# Substitutions in a minibinder against a Prevotellaceae helicase associated domain

A histidine set between two tryptophans marks this site, on a helix rich in arginine. The target was a helicase associated domain-containing protein from Prevotellaceae, and the binder was a helical miniprotein of 81 residues. All structures were computed, and each effect came from comparing predicted interfaces rather than from measurement.

Target sequence: MTQSERWQMQYGQVMAFIATNHRRPSKYYAEERLLWHWLRRNIKLMSKGELPIERKEKFEALIALDEKYRRVNQFK

Starting binder: QPSRAEADAIFDREYDEMVDALEDQAPDEYEDLLEDFLREIDKEFEAAKADYDENGDFELLIREMRRLRRRFLRRFKRRRQ

The predicted pose of the binder on its target:
Amino acid sequence: MTQSERWQMQYGQVMAFIATNHRRPSKYYAEERLLWHWLRRNIKLMSKGELPIERKEKFEALIALDEKYRRVNQFK
Amino acid sequence: QPSRAEADAIFDREYDEMVDALEDQAPDEYEDLLEDFLREIDKEFEAAKADYDENGDFELLIREMRRLRRRFLRRFKRRRQ
């Protein structure tokens, strides 16, 4: 599996998690922790301007979905 | 001695810093090794926190977390080679 294919697979897993659970993965749950590590790592790369250009649009969509649910959840 | 909430925040910070340090050593081709290490680290840090929950010794907790950090970083570097 190439590094690009691995990234796309993990992206799909985190996107599915957020779409299903309406929140990002948490480091406080063992079954979510690797997804949380992946998400955190990519956020760091993006903030440093080091996220590869071919990943940027997809990752921004993931962040937008997370922010959407974060806004909704703060009213509950 | 910190409050429990302060101790929890410091534990979270030490954990996050350990993960950051490990990730800084892990180029993309070492992602599988990184994941194996993260699983083990999570178990060891949970055990250290559980010990603190029982004995209340914050200085011991921090000393143990920093010892674990040094051990895992050294092991990871060795395994990359």

Every substitution was made in the binder, on the best design so far, and judged against that design.

## p.Asp28Glu + p.Glu46Asp

Binder Asp28, in a loop, rested against target Gln3, while Glu46 in the second helix formed a salt bridge with target Arg33. Predicted binding moved sharply upward, and both substitutions were carried forward.

Glu28 now paired with target Arg55, and Asp46 kept the Arg33 bridge. Glutamate's extra methylene probably brought a new positive partner within reach, although neither substitution was tested alone.

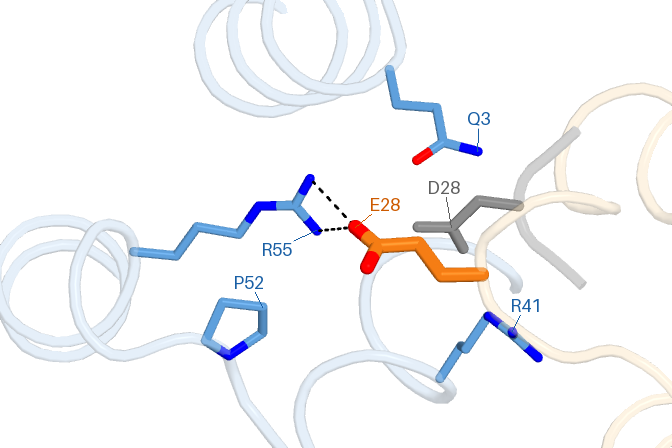
Binder p.Asp28Glu near target Gln3, Arg41, Pro52 and Arg55, with the old side chain gray, the new one orange and target residues blue. In every panel, a dashed line is a polar contact in that particular model; the discussion ignores those that don't recur across predictions.

## p.Asp8Tyr + p.Glu31Gln + p.Glu35Gln

Binder Asp8 had no lasting contact, Glu31 grazed target Arg41, and Glu35 bridged to target Arg6 while leaning on target Leu34. In predicted affinity, the variant came out behind.

Tyr8 found no partner, Gln31 still grazed Arg41, and Gln35 only brushed target Gln10 and Leu34. Losing the Arg6 bridge with nothing in exchange was a plausible cost.

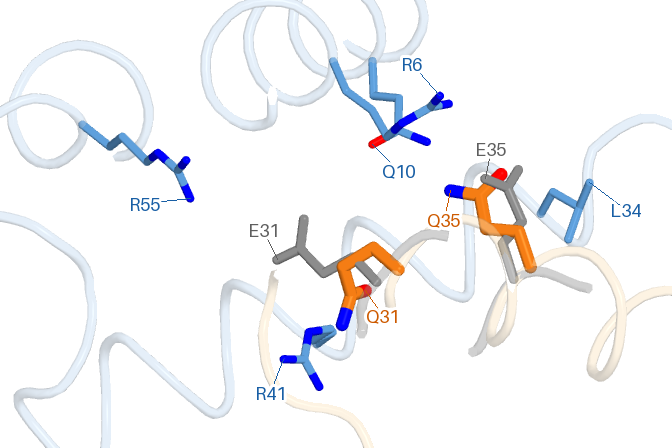
Binder p.Glu35Gln and p.Glu31Gln with target Arg6, Gln10, Leu34, Arg41 and Arg55.

## p.Ala26Leu + p.Glu29Ala + p.Leu38Val

In the binder loop, Ala26 made a backbone hydrogen bond to target Arg41 and Glu29 skimmed target Gln3; further along, Leu38 lay against target His37. The variant gave a large loss of predicted affinity.

Neither new loop residue held a contact, while Val38 touched target Leu34 and His37. A disturbed loop or valine's poorer fit in a helix may have been responsible.

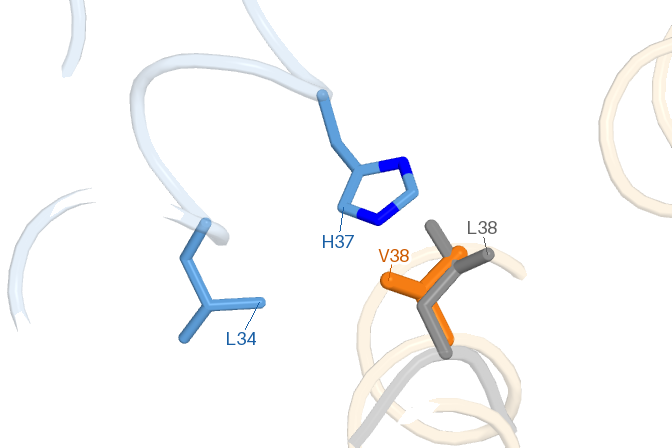
Binder p.Leu38Val beside target Leu34 and His37.

## p.Ala26Lys + p.Glu35Gln

Binder Ala26 supplied the backbone bond to target Arg41, and Glu35 met target Arg6 and Leu34. Once both were replaced, the modelled interaction was undermined.

Lys26 had no steady partner, and Gln35 again gave up the Arg6 bridge. New contacts from binder Glu23 and Glu31 apparently fell short of compensating, and added positive charge probably suited this basic site poorly.

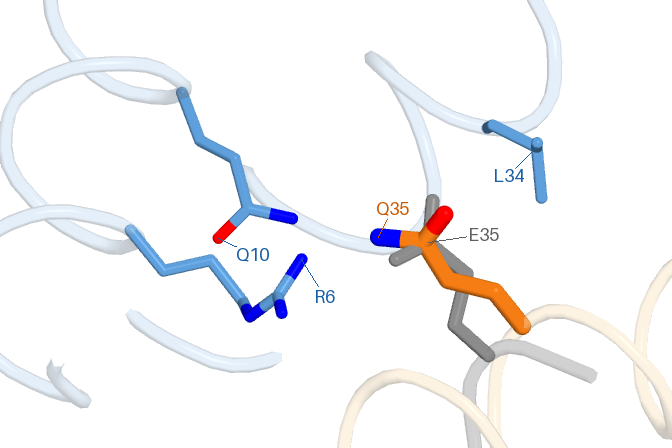
Binder p.Glu35Gln with target Arg6, Gln10 and Leu34.

## p.Tyr15Asn + p.Asp32Asn

Binder Tyr15, in the first helix, lay against target Trp36 and His37 and hydrogen-bonded to the histidine. Asp32 formed a salt bridge with target Arg6. The variant's predicted engagement with the target faded.

Asn15 lost its hold, and Asn32 retained Arg6 through a neutral hydrogen bond. Either the missing aromatic surface or the missing charge could have accounted for the decline.

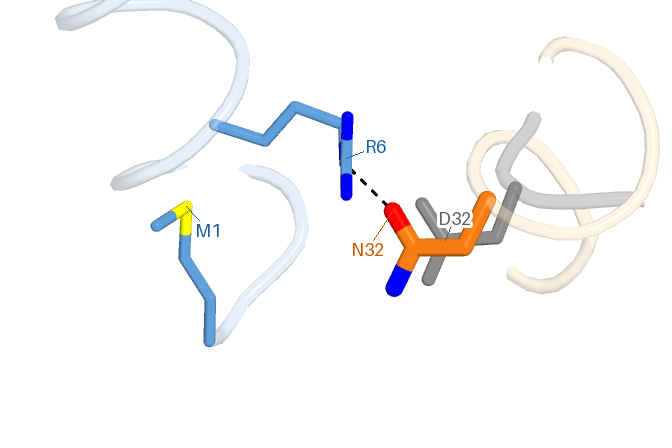
Binder p.Asp32Asn near target Met1 and Arg6.

## p.Asp20Glu + p.Asp42Asn

Binder Asp20 bridged to target Arg40 and Lys44, while Asp42 touched target Arg33 and hydrogen-bonded to His37. The predicted outcome was a greatly destabilized complex.

Glu20 kept both bridges, but Asn42 lost the His37 bond. Binder Asp12 also let go of target Tyr28, and binder Tyr15 of target Trp36, suggesting that the longer acid may have shifted the first helix.

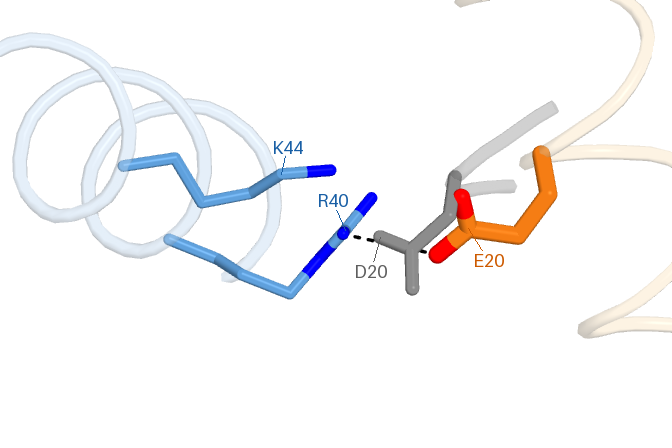
Binder p.Asp20Glu facing target Arg40 and Lys44.

## p.Glu23Tyr + p.Leu38Tyr

Binder Glu23 lay along target Arg41 and paired with target Lys44; Leu38 touched target His37. The direction of predicted binding was steeply downward.

Tyr23 rested on target Arg41 and Leu45, and Tyr38 stayed on His37. Aromatic packing seemed a poor replacement for a salt bridge among these basic residues, though bulk at position 38 may also have mattered.

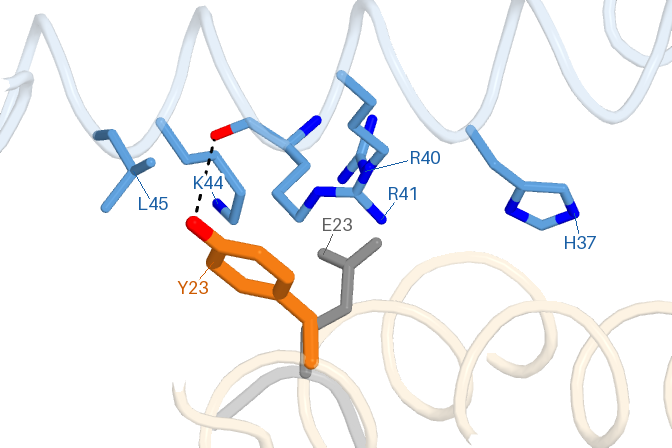
Binder p.Glu23Tyr among target His37, Arg40, Arg41, Lys44 and Leu45.

## p.Phe11Ile + p.Glu31Gln

Binder Phe11 had no regular target contact, and Glu31 only grazed target Arg41. This variant came out ahead in predicted affinity and became the best design so far.

Gln31 packed against and hydrogen-bonded to Arg41, and made a backbone bond to target Arg6. Binder Glu23 and Glu35 gained bridges to Arg41, and Asp12 one to target Lys27. Ile11 stayed out of contact but may have adjusted the binder's own packing. Gln31 had earlier appeared in a less favored variant, so any benefit probably depended on its neighbors.

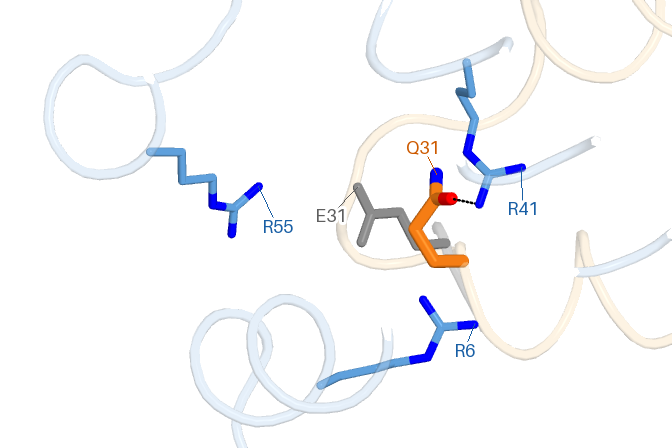
Binder p.Glu31Gln with target Arg6, Arg41 and Arg55.

## p.Glu23Thr + p.Asp42Glu

Binder Glu23 now bridged to target Arg41 and Lys44, and Asp42 bridged to target Arg33 while bonding to His37. A large predicted affinity loss followed.

Thr23 merely touched Arg41. Glu42 kept the His37 bond but lost the Arg33 bridge, and binder Glu35 lost its bridge to Arg41. Weaker charge pairing was the likely cause.

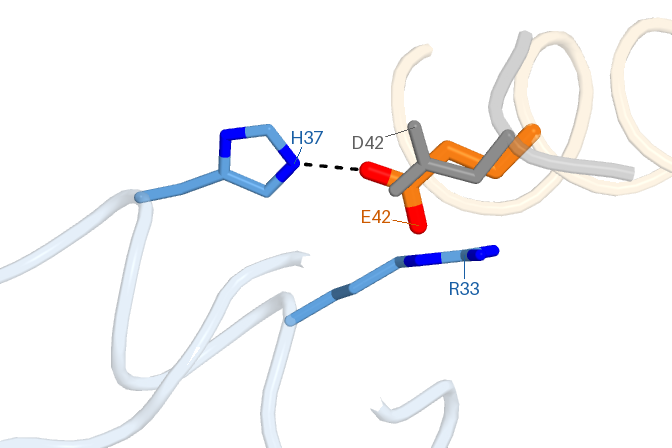
Binder p.Asp42Glu beside target Arg33 and His37.

## p.Glu23Lys + p.Asp42Glu

The same binder acids were replaced: Glu23, paired with target Arg41 and Lys44, and Asp42, engaged with target Arg33 and His37. With these substitutions, the modelled interaction was severely undermined.

No reliable bound arrangement emerged, so new contacts could not be assigned. Lysine at position 23 would be expected to repel the basic residues that glutamate had attracted.

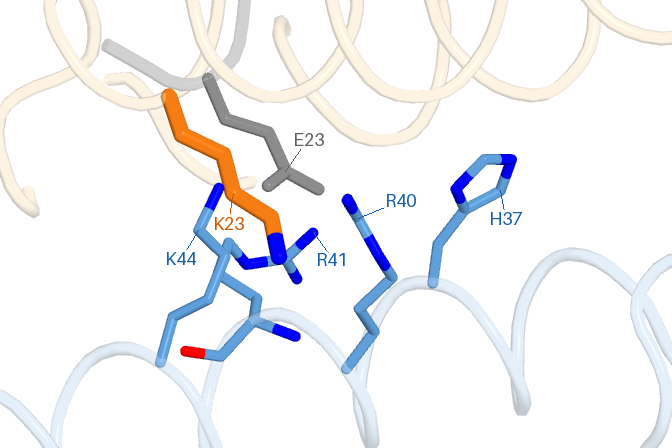
Binder p.Glu23Lys, overlaid on the earlier design's pose, with target His37, Arg40, Arg41 and Lys44.

## p.Asp20Ser + p.Glu28Asp + p.Leu38Arg

Binder Asp20 paired with target Arg40 and Lys44, Glu28 touched target Gln3 and paired with Arg55, and Leu38 lay on target His37. Predicted engagement fell away sharply.

The binder's placement was too uncertain to read contacts from. Removing one acid, shortening another and adding an arginine could each have worked against this positive surface.

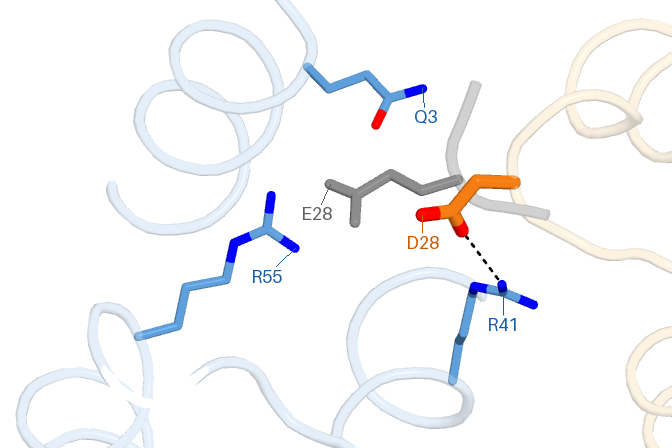
Binder p.Glu28Asp near target Gln3, Arg41 and Arg55.

## p.Asp12Met + p.Glu35Trp

Binder Asp12 bridged to target Lys27 and hydrogen-bonded to Tyr28. Binder Glu35 bridged to target Arg6 and Arg41 and bonded to Gln10. Together the substitutions strongly destabilized the computed complex.

Met12 only packed against its former partners, while Trp35 lay against target Arg6, His37 and Trp38. The polar bonds at both positions were gone, and the bulky indole may have displaced its neighbors, since binder Glu23 and Leu34 lost contacts with target Arg41.

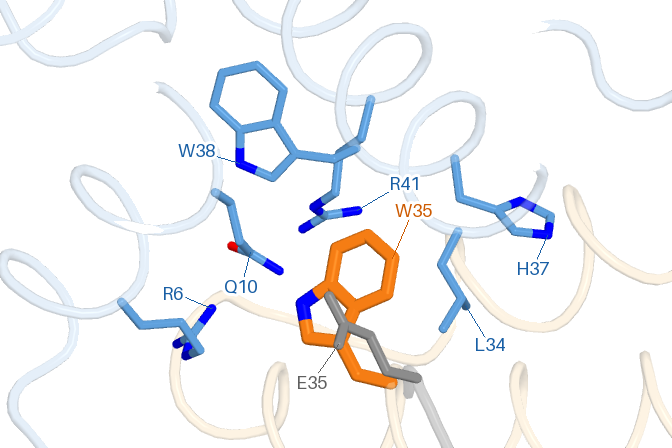
Binder p.Glu35Trp among target Arg6, Gln10, Leu34, His37, Trp38 and Arg41.

## p.Glu28Arg + p.Glu35Lys

Binder Glu28 paired with target Arg55, and Glu35 with target Arg6 and Arg41. Predicted binding went far downward.

Arg28 made just a backbone bond to target Gln3, and Lys35 touched target Leu34. The charge reversals erased the bridges and probably introduced repulsion.

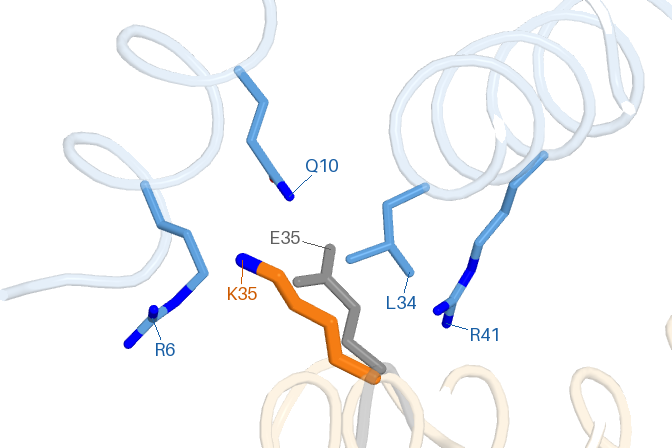
Binder p.Glu35Lys with target Arg6, Gln10, Leu34 and Arg41.

## p.Asp20Glu + p.Glu35Asn

Binder Asp20 held target Arg40 and Lys44, and Glu35 held target Arg6, Gln10 and Arg41. The variant's predicted affinity came out far behind.

Glu20 preserved its bridges, but binder Tyr15 again slipped off target Trp36, and off Lys27 as well. Asn35 barely reached the target, apparently offering neither charge pairing nor useful packing.

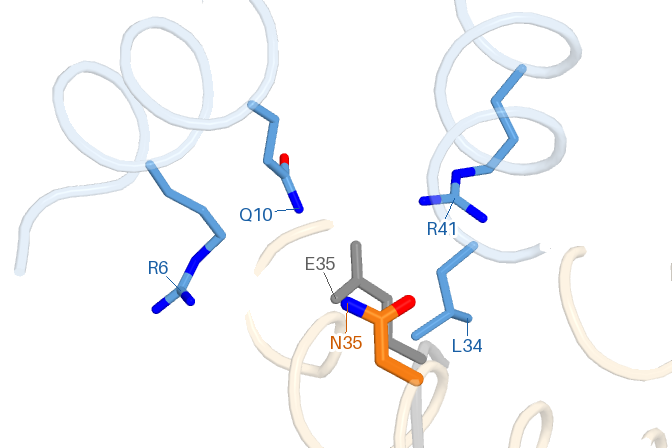
Binder p.Glu35Asn near target Arg6, Gln10, Leu34 and Arg41.

## p.Asp16Gln + p.Asp42Ser

Binder Asp16 formed a salt bridge with target Lys27, and Asp42 engaged target Arg33 and His37. The result was a large loss in predicted affinity.

The complex could not be modelled with confidence. Removing an acid from each contacting helix may have cost too much attraction, but their separate effects were unresolved.

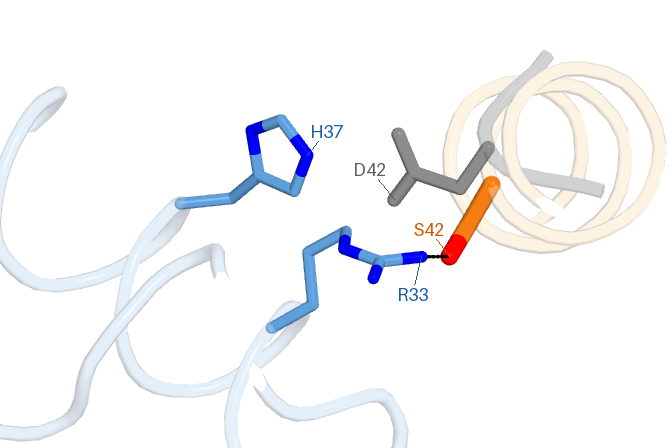
Binder p.Asp42Ser beside target Arg33 and His37.

## p.Glu35Leu + p.Arg39Ile + p.Asp42Ser

Binder Glu35 bonded to target Arg6, Gln10 and Arg41, Arg39 rested on target Leu34, and Asp42 engaged target Arg33 and His37. Once these were replaced, the predicted interaction was strengthened, and all three substitutions were carried forward.

Leu35 settled against target Leu34, His37 and Trp38, Ile39 stayed on target Leu34, and Ser42 only brushed Arg33. Leucine plausibly repaid the lost bridges with a snug nonpolar fit that glutamine, asparagine, lysine and the larger tryptophan had not offered. Removing Arg39 may also have eased repulsion, so no single substitution earned the credit. Ser42 was tolerated here, pointing to Gln16 or the differing context in the preceding variant.

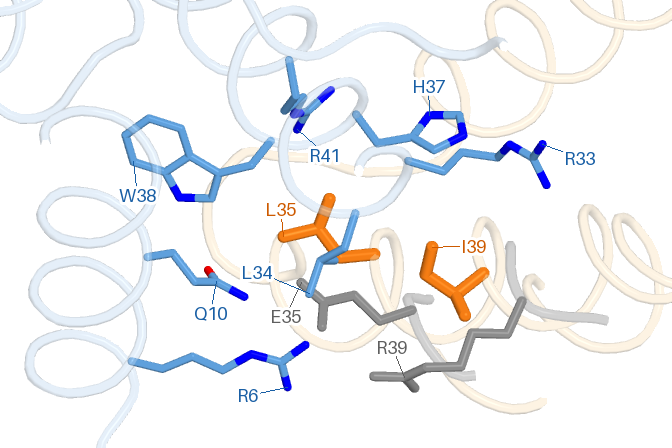
Binder p.Glu35Leu and p.Arg39Ile with target Arg6, Gln10, Arg33, Leu34, His37, Trp38 and Arg41.

## p.Asp16Met + p.Leu22Met

Binder Asp16 paired with target Lys27, whereas Leu22 had no persistent target contact. The variant's modelled engagement faded markedly.

Met16 touched target Lys27, Trp36 and Arg40, and Met22 remained out of contact. The Lys27 bridge from position 16 vanished, as did hydrogen bonds to target Tyr28 and Arg41 elsewhere, and the added packing seemingly could not replace them.

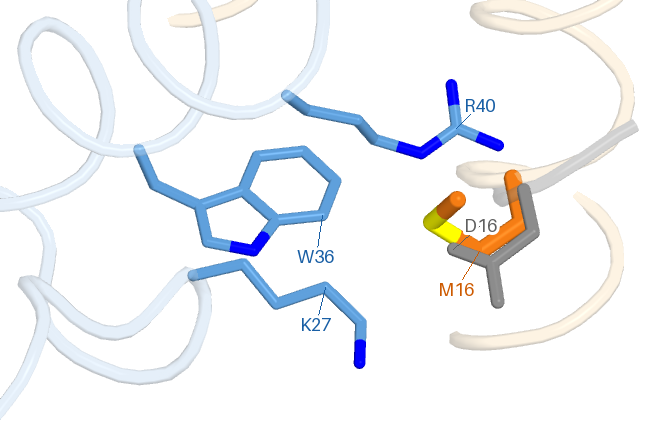
Binder p.Asp16Met with target Lys27, Trp36 and Arg40.

## p.Asp16Met + p.Glu59Ser

Binder Asp16 again started out paired with target Lys27, and Glu59, in the third helix, had no steady partner on the target. The predicted outcome was a much less stable complex.

Met16 lay on target Trp36 and Arg40, and Ser59 stayed out of contact. Every variant lacking Asp16 had fared far worse in prediction, which implicated the lost acid even though it was never changed alone.

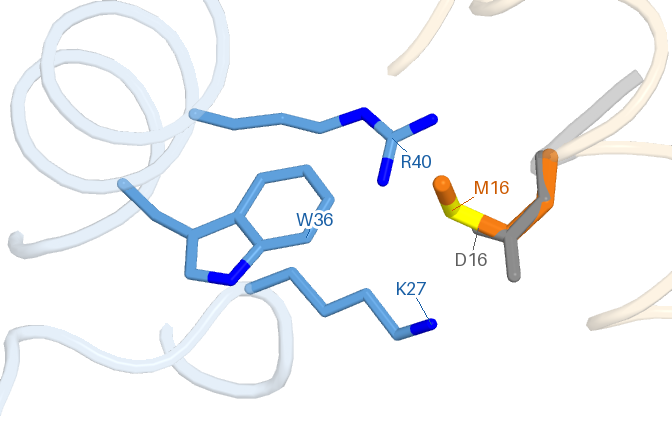
Binder p.Asp16Met near target Lys27, Trp36 and Arg40.

## The final design

The best design overall carried p.Phe11Ile + p.Asp28Glu + p.Glu31Gln + p.Glu35Leu + p.Arg39Ile + p.Asp42Ser + p.Glu46Asp. It was predicted to bind far better than the starting design, with a confidently modelled interface.

Final binder: QPSRAEADAIIDREYDEMVDALEDQAPEEYQDLLLDFLIEISKEFDAAKADYDENGDFELLIREMRRLRRRFLRRFKRRRQ

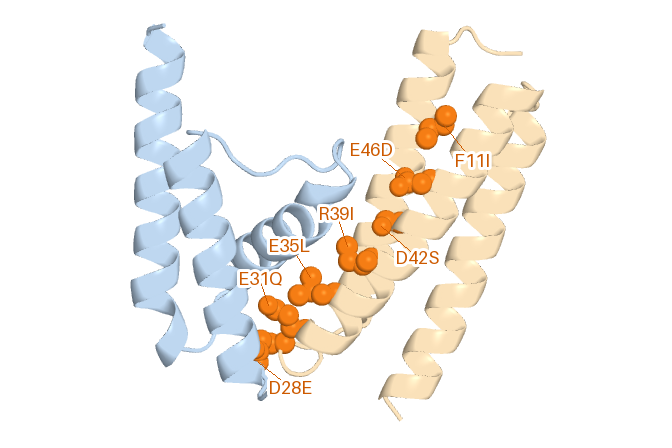
The whole final complex, with the target pale blue, the binder pale orange and side chains that differ from the start as orange spheres.

## What the predictions favored for this target

The predictions favored acids around a compact nonpolar center. On the first helix, binder Asp12 and Asp16 met target Lys27, while Asp20 and Glu23 met target Arg40 and Lys44. In the loop, binder Glu28 reached target Arg55, and the backbone of Ala26 and Pro27 bonded to target Arg41. On the second helix, binder Asp32 and Asp36 paired with target Arg6, and Asp46 with target Arg33.

At the center, binder Tyr15, Val19 and Leu38 covered target His37. Moderately sized aliphatic side chains at binder positions 35 and 39 suited target Leu34, with Leu35 also reaching His37 and Trp38. In that setting, position 42 did not need an acid.

The predictions disfavored variants that added positive charge at the interface, removed the first helix's contacting acids, lengthened Asp20, replaced Ala26, Tyr15 or Leu38, or put a neutral amide or tryptophan at position 35. Because substitutions always came in groups, these preferences remained inferences from computed complexes.